Stepwise mutation of an antibody Fv against a DUF4440 domain-containing protein

The target is a DUF4440 domain-containing protein from Bacteroidota, possibly a single domain of it: MYTKTILLAIVALSSMLTTRTLAQGKEQAAVAQAVQQLKQLMIDPDKAKLESLASDDLSYGHSTGKIEDKKAFVEALTSGSSDFKTIDLTEETITVVDNTAMVRHKLMAETANDGKPGQAKLAVLLVWVKQKGNWKLLARQAVKI

The starting Fv, numbered sequentially along each chain (H: marks heavy-chain residues, L: light-chain residues, and target residues carry no prefix): VH: QVQLQHSGGGLEQPGGSLRISCAASGFTLSTGYMSWVRQAPGKGLQWVSTIKLSRNATHYADSVRGRFTVSRDTSKNMVYLQMNSLRVEDTALYYCVKGDFYLDFWGQGTLVTVSS VL: DIQMTQSPATLSVSPGETVTLSCRASQSVSKLLAWYRHKAGQAPMILVSGATTRASGAPARFSGSGYGTEFTLTITSLQSEDFAVYYCLQLKSYPLTFGQGTKVEVK

A model of the two together, with the target as the first chain:
């Protein structure tokens, strides 16, 4: 009697664990793709694509302590006051918890903010939220390293 | 897969004008950089101008600033170099170049000759 | 303006040899340097970007090194298509500037 019940429970639990692991991997891959899209848009900005990628509630923190909302973030990139020639991302970790993702990586960049050549070396935290099936950038904070 | 086809070269007199063109295929003119680089007879490579496509931001060598204008037409997938007030020293083979930041993919070049 | 100085101006070598070409910047260009091969009658070809990264499609015999003001391009086991003029280019600041070139010719 309960031998069949125990066997069914084991099979159901194994299927749920396998399904959860595959879903986790799929979401990590989707977040990684969103991070690469953000990197590309920081180098080659497009207003509509940036507005689609960023949450309306975006809080974008710079290593100086300056905080930008979505409008200011998009305008800084499209105007060239924030201008990335190259971006190299290393030591990346992605943690997905329900509809929230935390990404940490090191960012090395050659910049030309307001036309002035410079360099950035940062440790970055990104927070992503899944909204209507799409990962949106909710928060970013950088510190100098 | 990426192709850059040149057109519009030829002979002009000093003080004249000429527009040279570069047709892009295999990519769209929305990201990265398009540059013009020239080589005068017996000389090395000289950078002329660059446009950053995402911002339509342009840059020029001092020798051509105020005389040359780089532009693009996204509907035709074309980049142009308008050359005004031509001088004999502008005589060169002109290359258009596409890249994500570096000068990665080069067209075959078009010859511009300025002589009286 | 950043001046790029290449040496030697001309190098006479035999096929199969290994050569090293030098490029010096008048001020730091960080890693924003590229190397090109230019054969007569052909468009220039990128070999190295970012001072050290071999371009996709560039033969494995090419390698770059350097940072700041001093850069080298090494060509191992020269092939017939390698007898050409080589240029370095800095992309740190406008105007973009090439070196004057190194001609590699058959001995």
């Amino acid at each position: 009697m309960y031998t069949k019940t125990i066997l069914l429970a084991i099979v159901a639990l194994s299927s749920m664990l396998t399904t959860r692991t595959l879903a986790q991997g799929k979401e990590q891959a989707a977040v990684a793709q969103a991070v690469q899209q953000l990197k590309q848009l920081m180098i080659d900005p497009d207003k509509a694509k940036l507005e689609s990628l960023a949450s309306d509630d975006l809080s974008y923190g710079h290593s100086t302590g300056k905080i930008e909302d979505k409008k200011a973030f998009v305008e800084a990139l499209t105007s060239g006051s924030s201008d990335f020639k190259t971006i190299d991302l290393t030591e990346e970790t992605i943690t997905v918890v329900d509809n929230t993702a935390m990404v940490r990586h090191k960012l090395m960049a050659e910049t030309a903010n307001d036309g002035k050549p410079g360099q950035a070396k940062l440790a970055v935290l990104l927070v992503w939220v899944k909204q209507k099936g799409n990962w949106k950038l909710l928060a970013r904070q950088a510190v100098k390293i | 897969q990426v192709q850059l086809q040149h057109s519009g070269g030829g002979l002009e007199q000093p003080g004249g004008s000429l527009r040279i063109s570069c047709a892009a295929s295999g990519f769209t003119l929305s990201t990265g950089y398009m540059s013009w680089v020239r080589q005068a007879p017996g000389k090395g490579l000289q950078w002329v101008s660059t446009i950053k496509l995402s911002r339509n931001a342009t840059h020029y060598a001092d020798s051509v600033r105020g005389r040359f204008t780089v532009s693009r037409d996204t509907s035709k997938n074309m980049v142009y170099l308008q050359m005004n007030s031509l001088r004999v020293e502008d005589t060169a083979l002109y290359y258009c170049v596409k890249g994500d930041f570096y000068l990665d993919f080069w067209g075959q070049g078009t010859l511009v000759t300025v002589s009286s | 303006d950043i001046q790029m100085t290449q040496s030697p101006a001309t190098l006479s070598v035999s096929p199969g040899e290994t050569v090293t070409l030098s490029c010096r910047a008048s001020q730091s260009v960080s890693k924003l340097l590229a190397w090109y091969r230019h054969k007569a009658g052909q468009a220039p070809m990128i070999l190295v970007s970012g001072a050290t990264t071999r371009a996709s499609g560039a033969p494995a015999r090419f390698s770059g090194s350097g940072y700041g003001t001093e850069f080298t391009l090494t060509i191992t086991s020269l092939q017939s298509e390698d007898f050409a003029v080589y240029y370095c280019l800095q992309l740190k600041s406008y105007p973009l500037t090439f070196g004057q070139g190194t001609k590699v010719e058959v001995k």

All structures and effects on binding described here are computed estimates, and none has been tested by experiment.

Step 1 examines H:Arg55Ile, in CDR-H2, and predicted binding is enhanced relative to the starting design. The arginine forms a salt bridge with Asp83, hydrogen bonds to the backbone of Leu77 and Ser82, and lies against Pro45, Gly80 and Asp83. Isoleucine gives up the polar contacts and rests on Pro45 and the helix residue Thr78, while H:Lys52 picks up a hydrogen bond to the Phe84 backbone. A compact hydrophobic group probably suits the proline ring and threonine methyl better than a long, charged side chain that is costly to immobilize and desolvate. The mutation is carried forward.

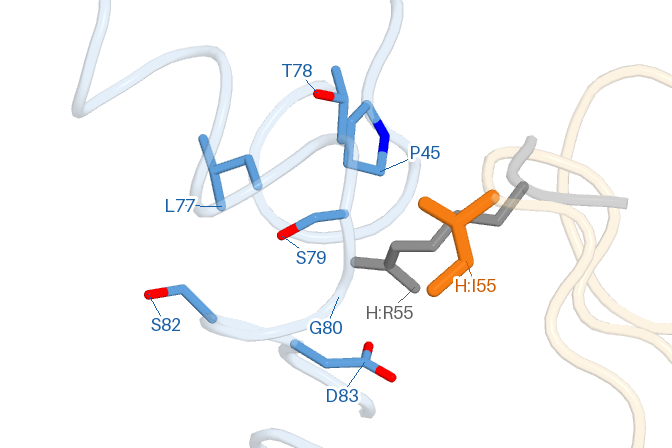
Close-up of H:Arg55Ile near Pro45, Leu77, Thr78, Ser82 and Asp83, with the old side chain in gray, the new one in orange and target residues in blue. The close-ups each come from a single predicted structure, whose polar contacts are dashed; only those that persist from model to model count as bonds in the text.

The entry for step 2 is the adjacent H:Ser54Ile, whose predicted effect on binding is strongly unfavorable compared with the best design so far. The serine sits against Asp44, in a target loop, and hydrogen bonds to it. The isoleucine variant cannot be placed on the target reliably, so its contacts are unknown. A branched side chain with no hydroxyl would plausibly crowd the carboxylate and leave it without a partner. H:Ser54 is retained.

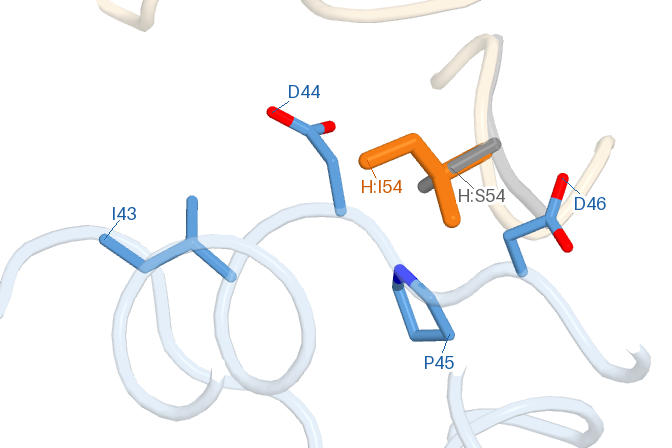
H:Ser54Ile, with the variant overlaid on the earlier design's pose, near Ile43, Asp44, Pro45 and Asp46.

Per the model, binding after L:Leu32Asn in step 3 falls below that of the best design so far. This CDR-L1 leucine leans on Glu110, in a target strand. Asparagine keeps that contact and adds a hydrogen bond to the same residue, so the contacts alone do not account for the decline. The new bond may fail to repay the loss of nonpolar surface. The leucine stays.

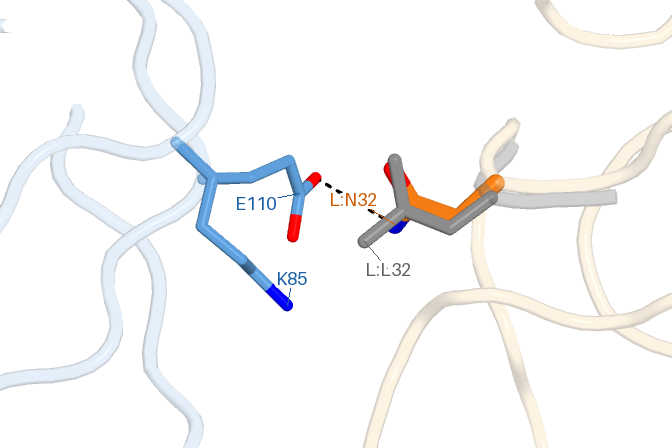
Close-up of L:Leu32Asn with Lys85 and Glu110 of the target.

Step 4 examines L:Lys92Tyr, in CDR-L3, which is predicted to enhance binding. The lysine makes a salt bridge with Glu110, touches Pro117 and hydrogen bonds through its own backbone to Lys85. Tyrosine loses the salt bridge but keeps the rest, and L:Ser30 gains a hydrogen bond to Gln119. Aromatic rings pair well with proline, and this pairing may be worth more than the ion pair it replaces. L:Tyr92 joins H:Ile55 in the best design so far.

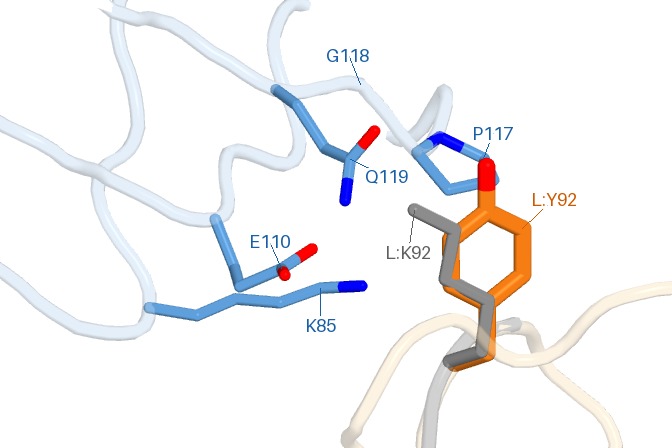
Close-up of L:Lys92Tyr among Lys85, Glu110, Pro117 and Gln119.

For step 5 the entry is L:Tyr92Gln, and its computed effect on binding is unfavorable. The hydrogen bond to Lys85 survives, as expected for a bond made by the binder's main chain, but glutamine no longer engages Pro117. A flexible polar side chain seems a poor substitute for a broad ring against this loop, and the tyrosine is kept.

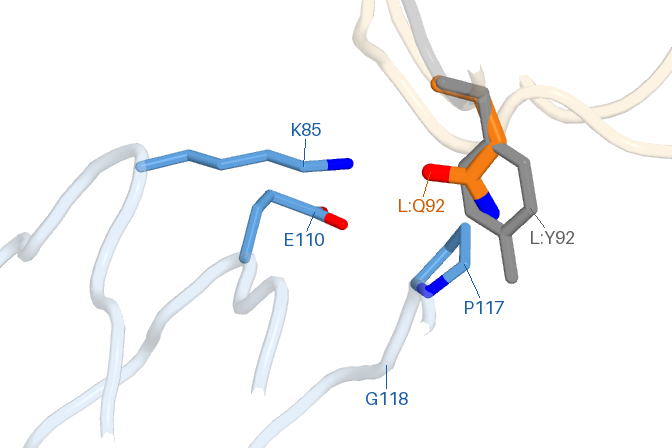
Close-up of L:Tyr92Gln with Lys85, Glu110, Pro117 and Gly118.

After H:Phe101Leu in step 6, modeled binding rises above that of the best design so far. Both side chains at this CDR-H3 position lie against the strand residue Lys85, whose long aliphatic stem offers a nonpolar surface. With leucine present, the backbone of L:Leu91 also forms a hydrogen bond to Lys85. The smaller side chain may let the lysine settle closer to the light chain while still covering its stem. H:Leu101 is carried forward with H:Ile55 and L:Tyr92.

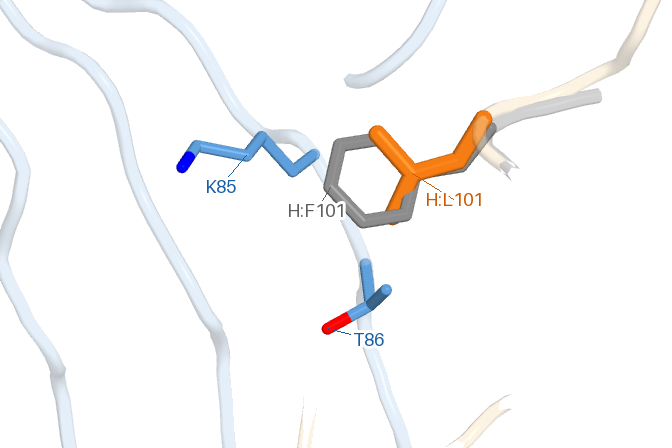
Close-up of H:Phe101Leu beside Lys85 and Thr86.

Step 7 examines H:Lys52Arg, and predicted binding is greatly diminished. This CDR-H2 lysine hydrogen bonds to the backbone of Ile43 and forms a salt bridge with Asp83. Arginine does both and also bonds to the Phe84 backbone, so nothing in the contacts explains so large a drop. One possibility is that the site fits a compact ammonium group and accepts the wider guanidinium only with strain. The lysine is retained.

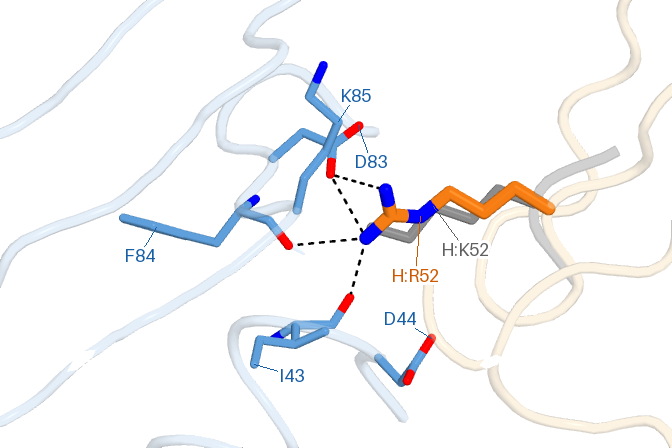
Close-up of H:Lys52Arg among Ile43, Asp44, Asp83, Phe84 and Lys85.

The entry for step 8, L:Ser93Asp in CDR-L3, is predicted to be about neutral for binding. The serine only grazes Lys85 and Pro117, whereas aspartate makes fuller contact with Pro117. Its charge finds no partner on the target, and the added contact appears to be worth little. The best design so far is unchanged.

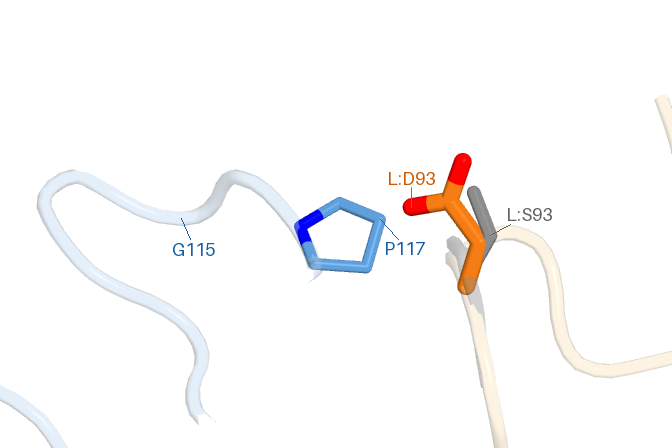
Close-up of L:Ser93Asp near Gly115 and Pro117.

According to the model, binding after H:Thr31Tyr in step 9 moves neither up nor down to any clear degree. Threonine at this CDR-H1 position rests against Asp44, and tyrosine does the same without reaching anything new. The extra bulk is probably accommodated toward the solvent. The mutation is not adopted.

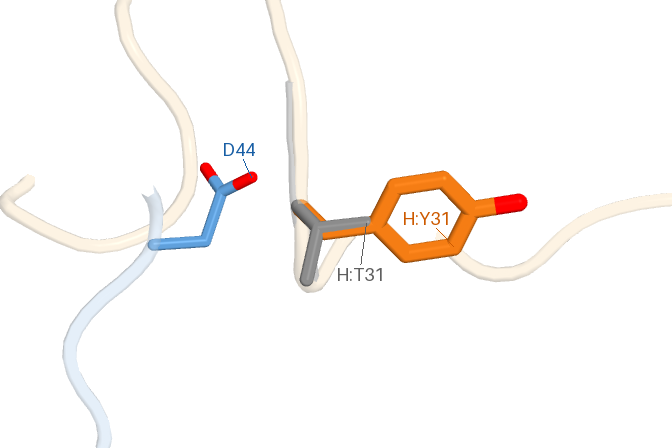
Close-up of H:Thr31Tyr next to Asp44.

Step 10 examines H:Thr31Lys, and predicted binding is essentially unaffected. Lysine also lies against Asp44, but no salt bridge forms despite the opposite charges. Small, aromatic and cationic side chains thus fare alike here, which suggests that the contact depends little on side-chain identity. The threonine remains.

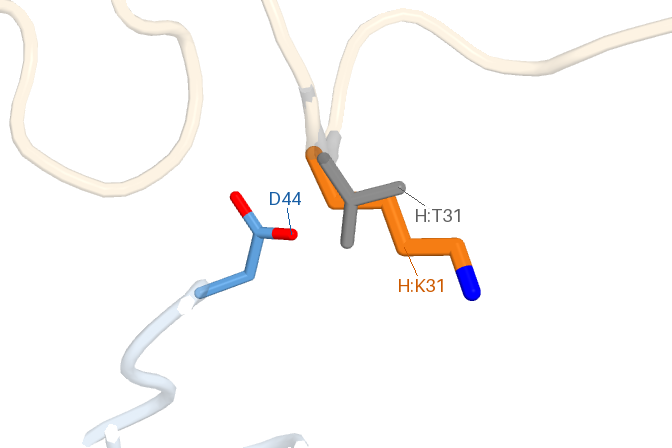
Close-up of H:Thr31Lys next to Asp44.

In step 11 the entry is H:Leu101Lys, with an unfavorable predicted effect on binding. The contact with Lys85 gives way to one with Thr86, and elsewhere H:Ser54 loses its hydrogen bond to Asp44. A positive charge beside the target's lysine is likely to be repelled, which would remove the nonpolar cover that leucine provides. Leucine, the best of the side chains tried here, is kept.

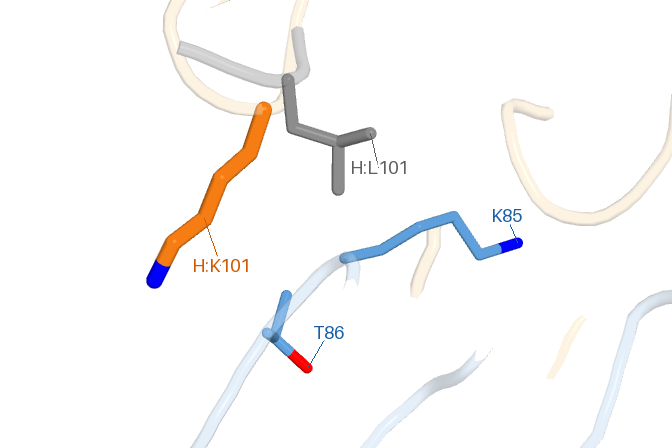
Close-up of H:Leu101Lys with Lys85 and Thr86.

Modeled binding after L:Tyr92Leu in step 12 moves downward from the best design so far. As with glutamine, the main-chain bond to Lys85 persists while the side chain loses Pro117. The neighboring L:Ser93 comes into contact with the proline but does not make up the difference. Hydrophobicity alone therefore seems insufficient, and tyrosine's advantage over lysine, glutamine and leucine may come from combining reach with a flat face. L:Tyr92 stays.

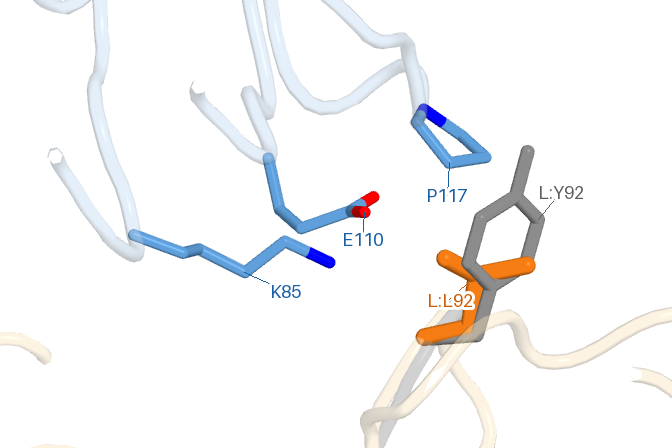
Close-up of L:Tyr92Leu with Lys85, Glu110 and Pro117.

Step 13 examines L:Leu32Gly, which diminishes predicted binding. With the side chain gone, the position has no persistent contact with Glu110 or any other target residue, and the hydrogen bond from H:Ser54 to Asp44 is lost as well. Taken with the asparagine result, this suggests that the site benefits from nonpolar bulk, which may also steady the Fv on the target. The leucine is retained.

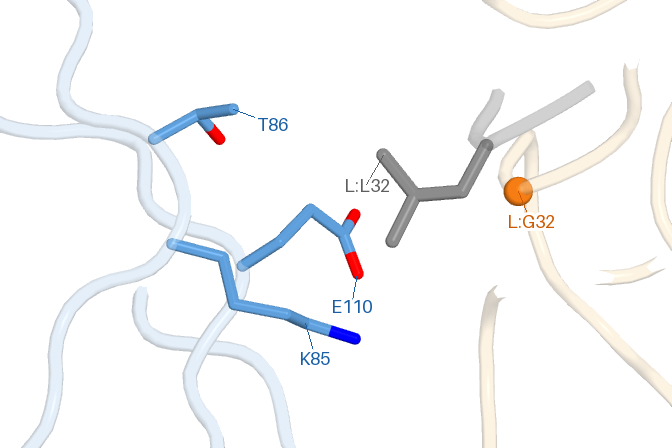
Close-up of L:Leu32Gly near Lys85, Thr86 and Glu110.

The entry for step 14 is L:Ser93Ala, and its computed effect is roughly neutral for binding. Alanine, like serine, only brushes Lys85 and Pro117. Since neither removing the hydroxyl nor introducing a carboxylate makes a clear difference, the position appears peripheral to the interface. The serine is left in place.

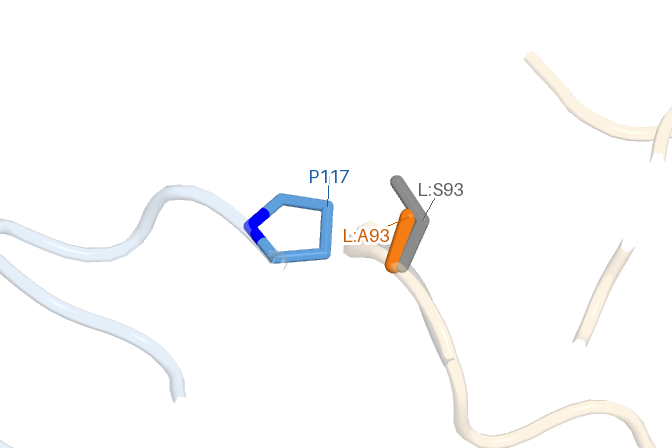
Close-up of L:Ser93Ala beside Pro117.

Per the model, binding after H:Tyr33Gly in step 15 drops far below that of the best design so far. This CDR-H1 tyrosine has only marginal contact with Lys85, yet without it no dependable arrangement of the complex emerges. Its direct contact does not explain the loss. The ring may support nearby binding residues, or glycine may make the loop too flexible. H:Tyr33 is kept.

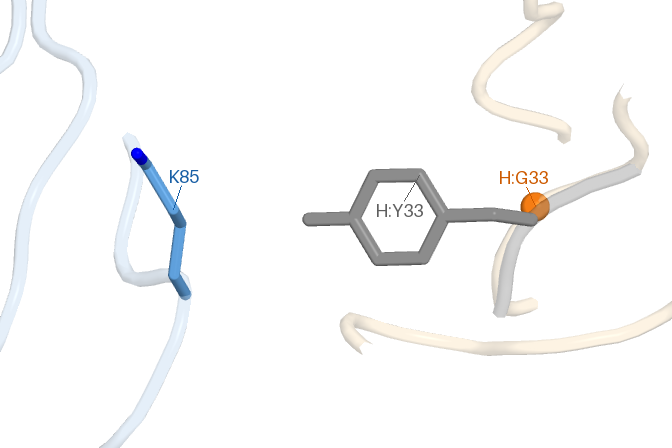
H:Tyr33Gly, with the variant overlaid on the earlier design's pose, near Lys85.

Step 16 examines H:Ser54Phe, and predicted binding is sharply diminished. Serine contacts Asp44 and Pro45 and hydrogen bonds to the former. Phenylalanine touches both and extends to Asp46, but the hydrogen bond disappears and a hydrophobic ring now sits beside acidic residues. Together with the isoleucine result, this points to a need for a small hydrogen-bonding side chain, although size and polarity are not tested separately. The serine stays.

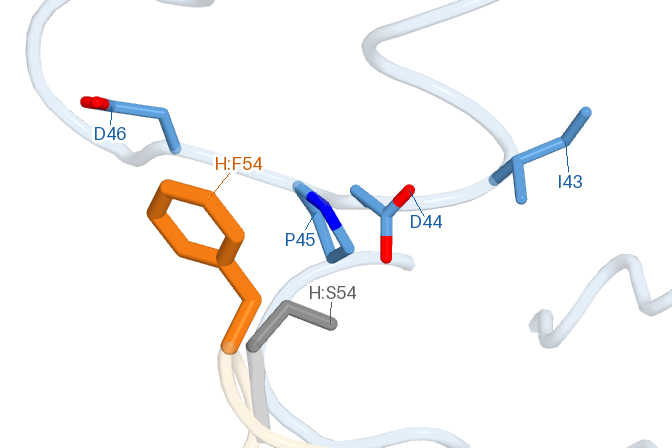
Close-up of H:Ser54Phe with Ile43, Asp44, Pro45 and Asp46.

For step 17 the entry is L:Leu91Met, in CDR-L3, with an approximately neutral predicted effect on binding. This residue reaches Lys85 through a main-chain hydrogen bond, which methionine preserves. Exchanging one similarly sized nonpolar side chain for another would be expected to matter little in that role, and the mutation is not carried forward.

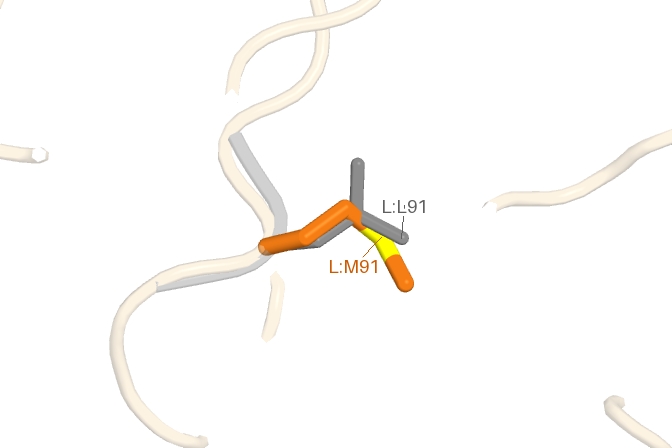
Close-up of L:Leu91Met, with no target residue near enough to be drawn.

The best design overall is the one reached in step 6, carrying H:Arg55Ile, H:Phe101Leu and L:Lys92Tyr. It is predicted to bind far better than the starting design, and its interface is modeled with confidence.

Its sequence is: VH: QVQLQHSGGGLEQPGGSLRISCAASGFTLSTGYMSWVRQAPGKGLQWVSTIKLSINATHYADSVRGRFTVSRDTSKNMVYLQMNSLRVEDTALYYCVKGDLYLDFWGQGTLVTVSS VL: DIQMTQSPATLSVSPGETVTLSCRASQSVSKLLAWYRHKAGQAPMILVSGATTRASGAPARFSGSGYGTEFTLTITSLQSEDFAVYYCLQLYSYPLTFGQGTKVEVK

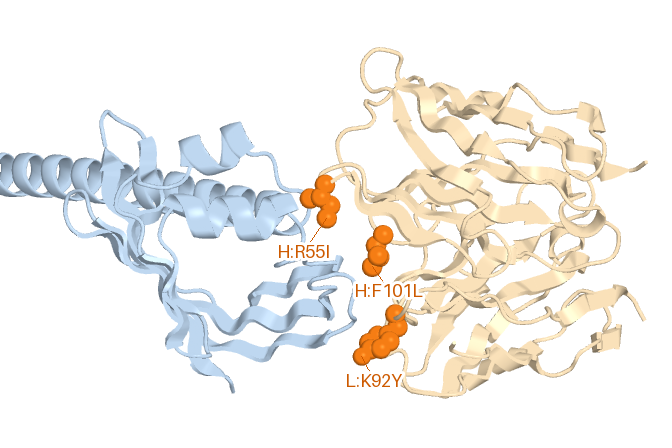
The whole final complex, with the target in pale blue, the binder in pale orange and the side chains that differ from the start as orange spheres.

On the heavy-chain side, the predictions favor a closely fitted polar grip on Ile43, Asp44 and Asp83. This calls for lysine at H:52, bridging the Ile43 backbone and Asp83, and a small hydroxyl side chain at H:54 for Asp44, which the backbone of H:Gly32 also engages. Beside these, a compact hydrophobic residue at H:55 suits Pro45 and Thr78. Lys85 is best met by leucine at H:101 and by main-chain hydrogen bonds from L:91 and L:92, and the tyrosine at H:33 is worth preserving despite its slight contact.

On the light-chain side, the predictions favor an aromatic ring at L:92 against Pro117 and nonpolar bulk at L:32 against Glu110. The final model also has L:Ser30 bonding to Glu110 and Gln119, the framework residue L:Tyr67 bonding to Gln119, and L:Lys31 paired with Asp88, though these positions are never varied. H:31, L:91 and L:93 tolerate the substitutions tried but gain nothing clear from them.

The changes predicted to cost most are bulky hydrophobic residues at H:54, arginine at H:52 and glycine at H:33. A positive charge at H:101, asparagine or glycine at L:32, and non-aromatic residues at L:92 are also disfavored. Across these models, side-chain fit appears to be a better guide than adding hydrogen bonds or salt bridges.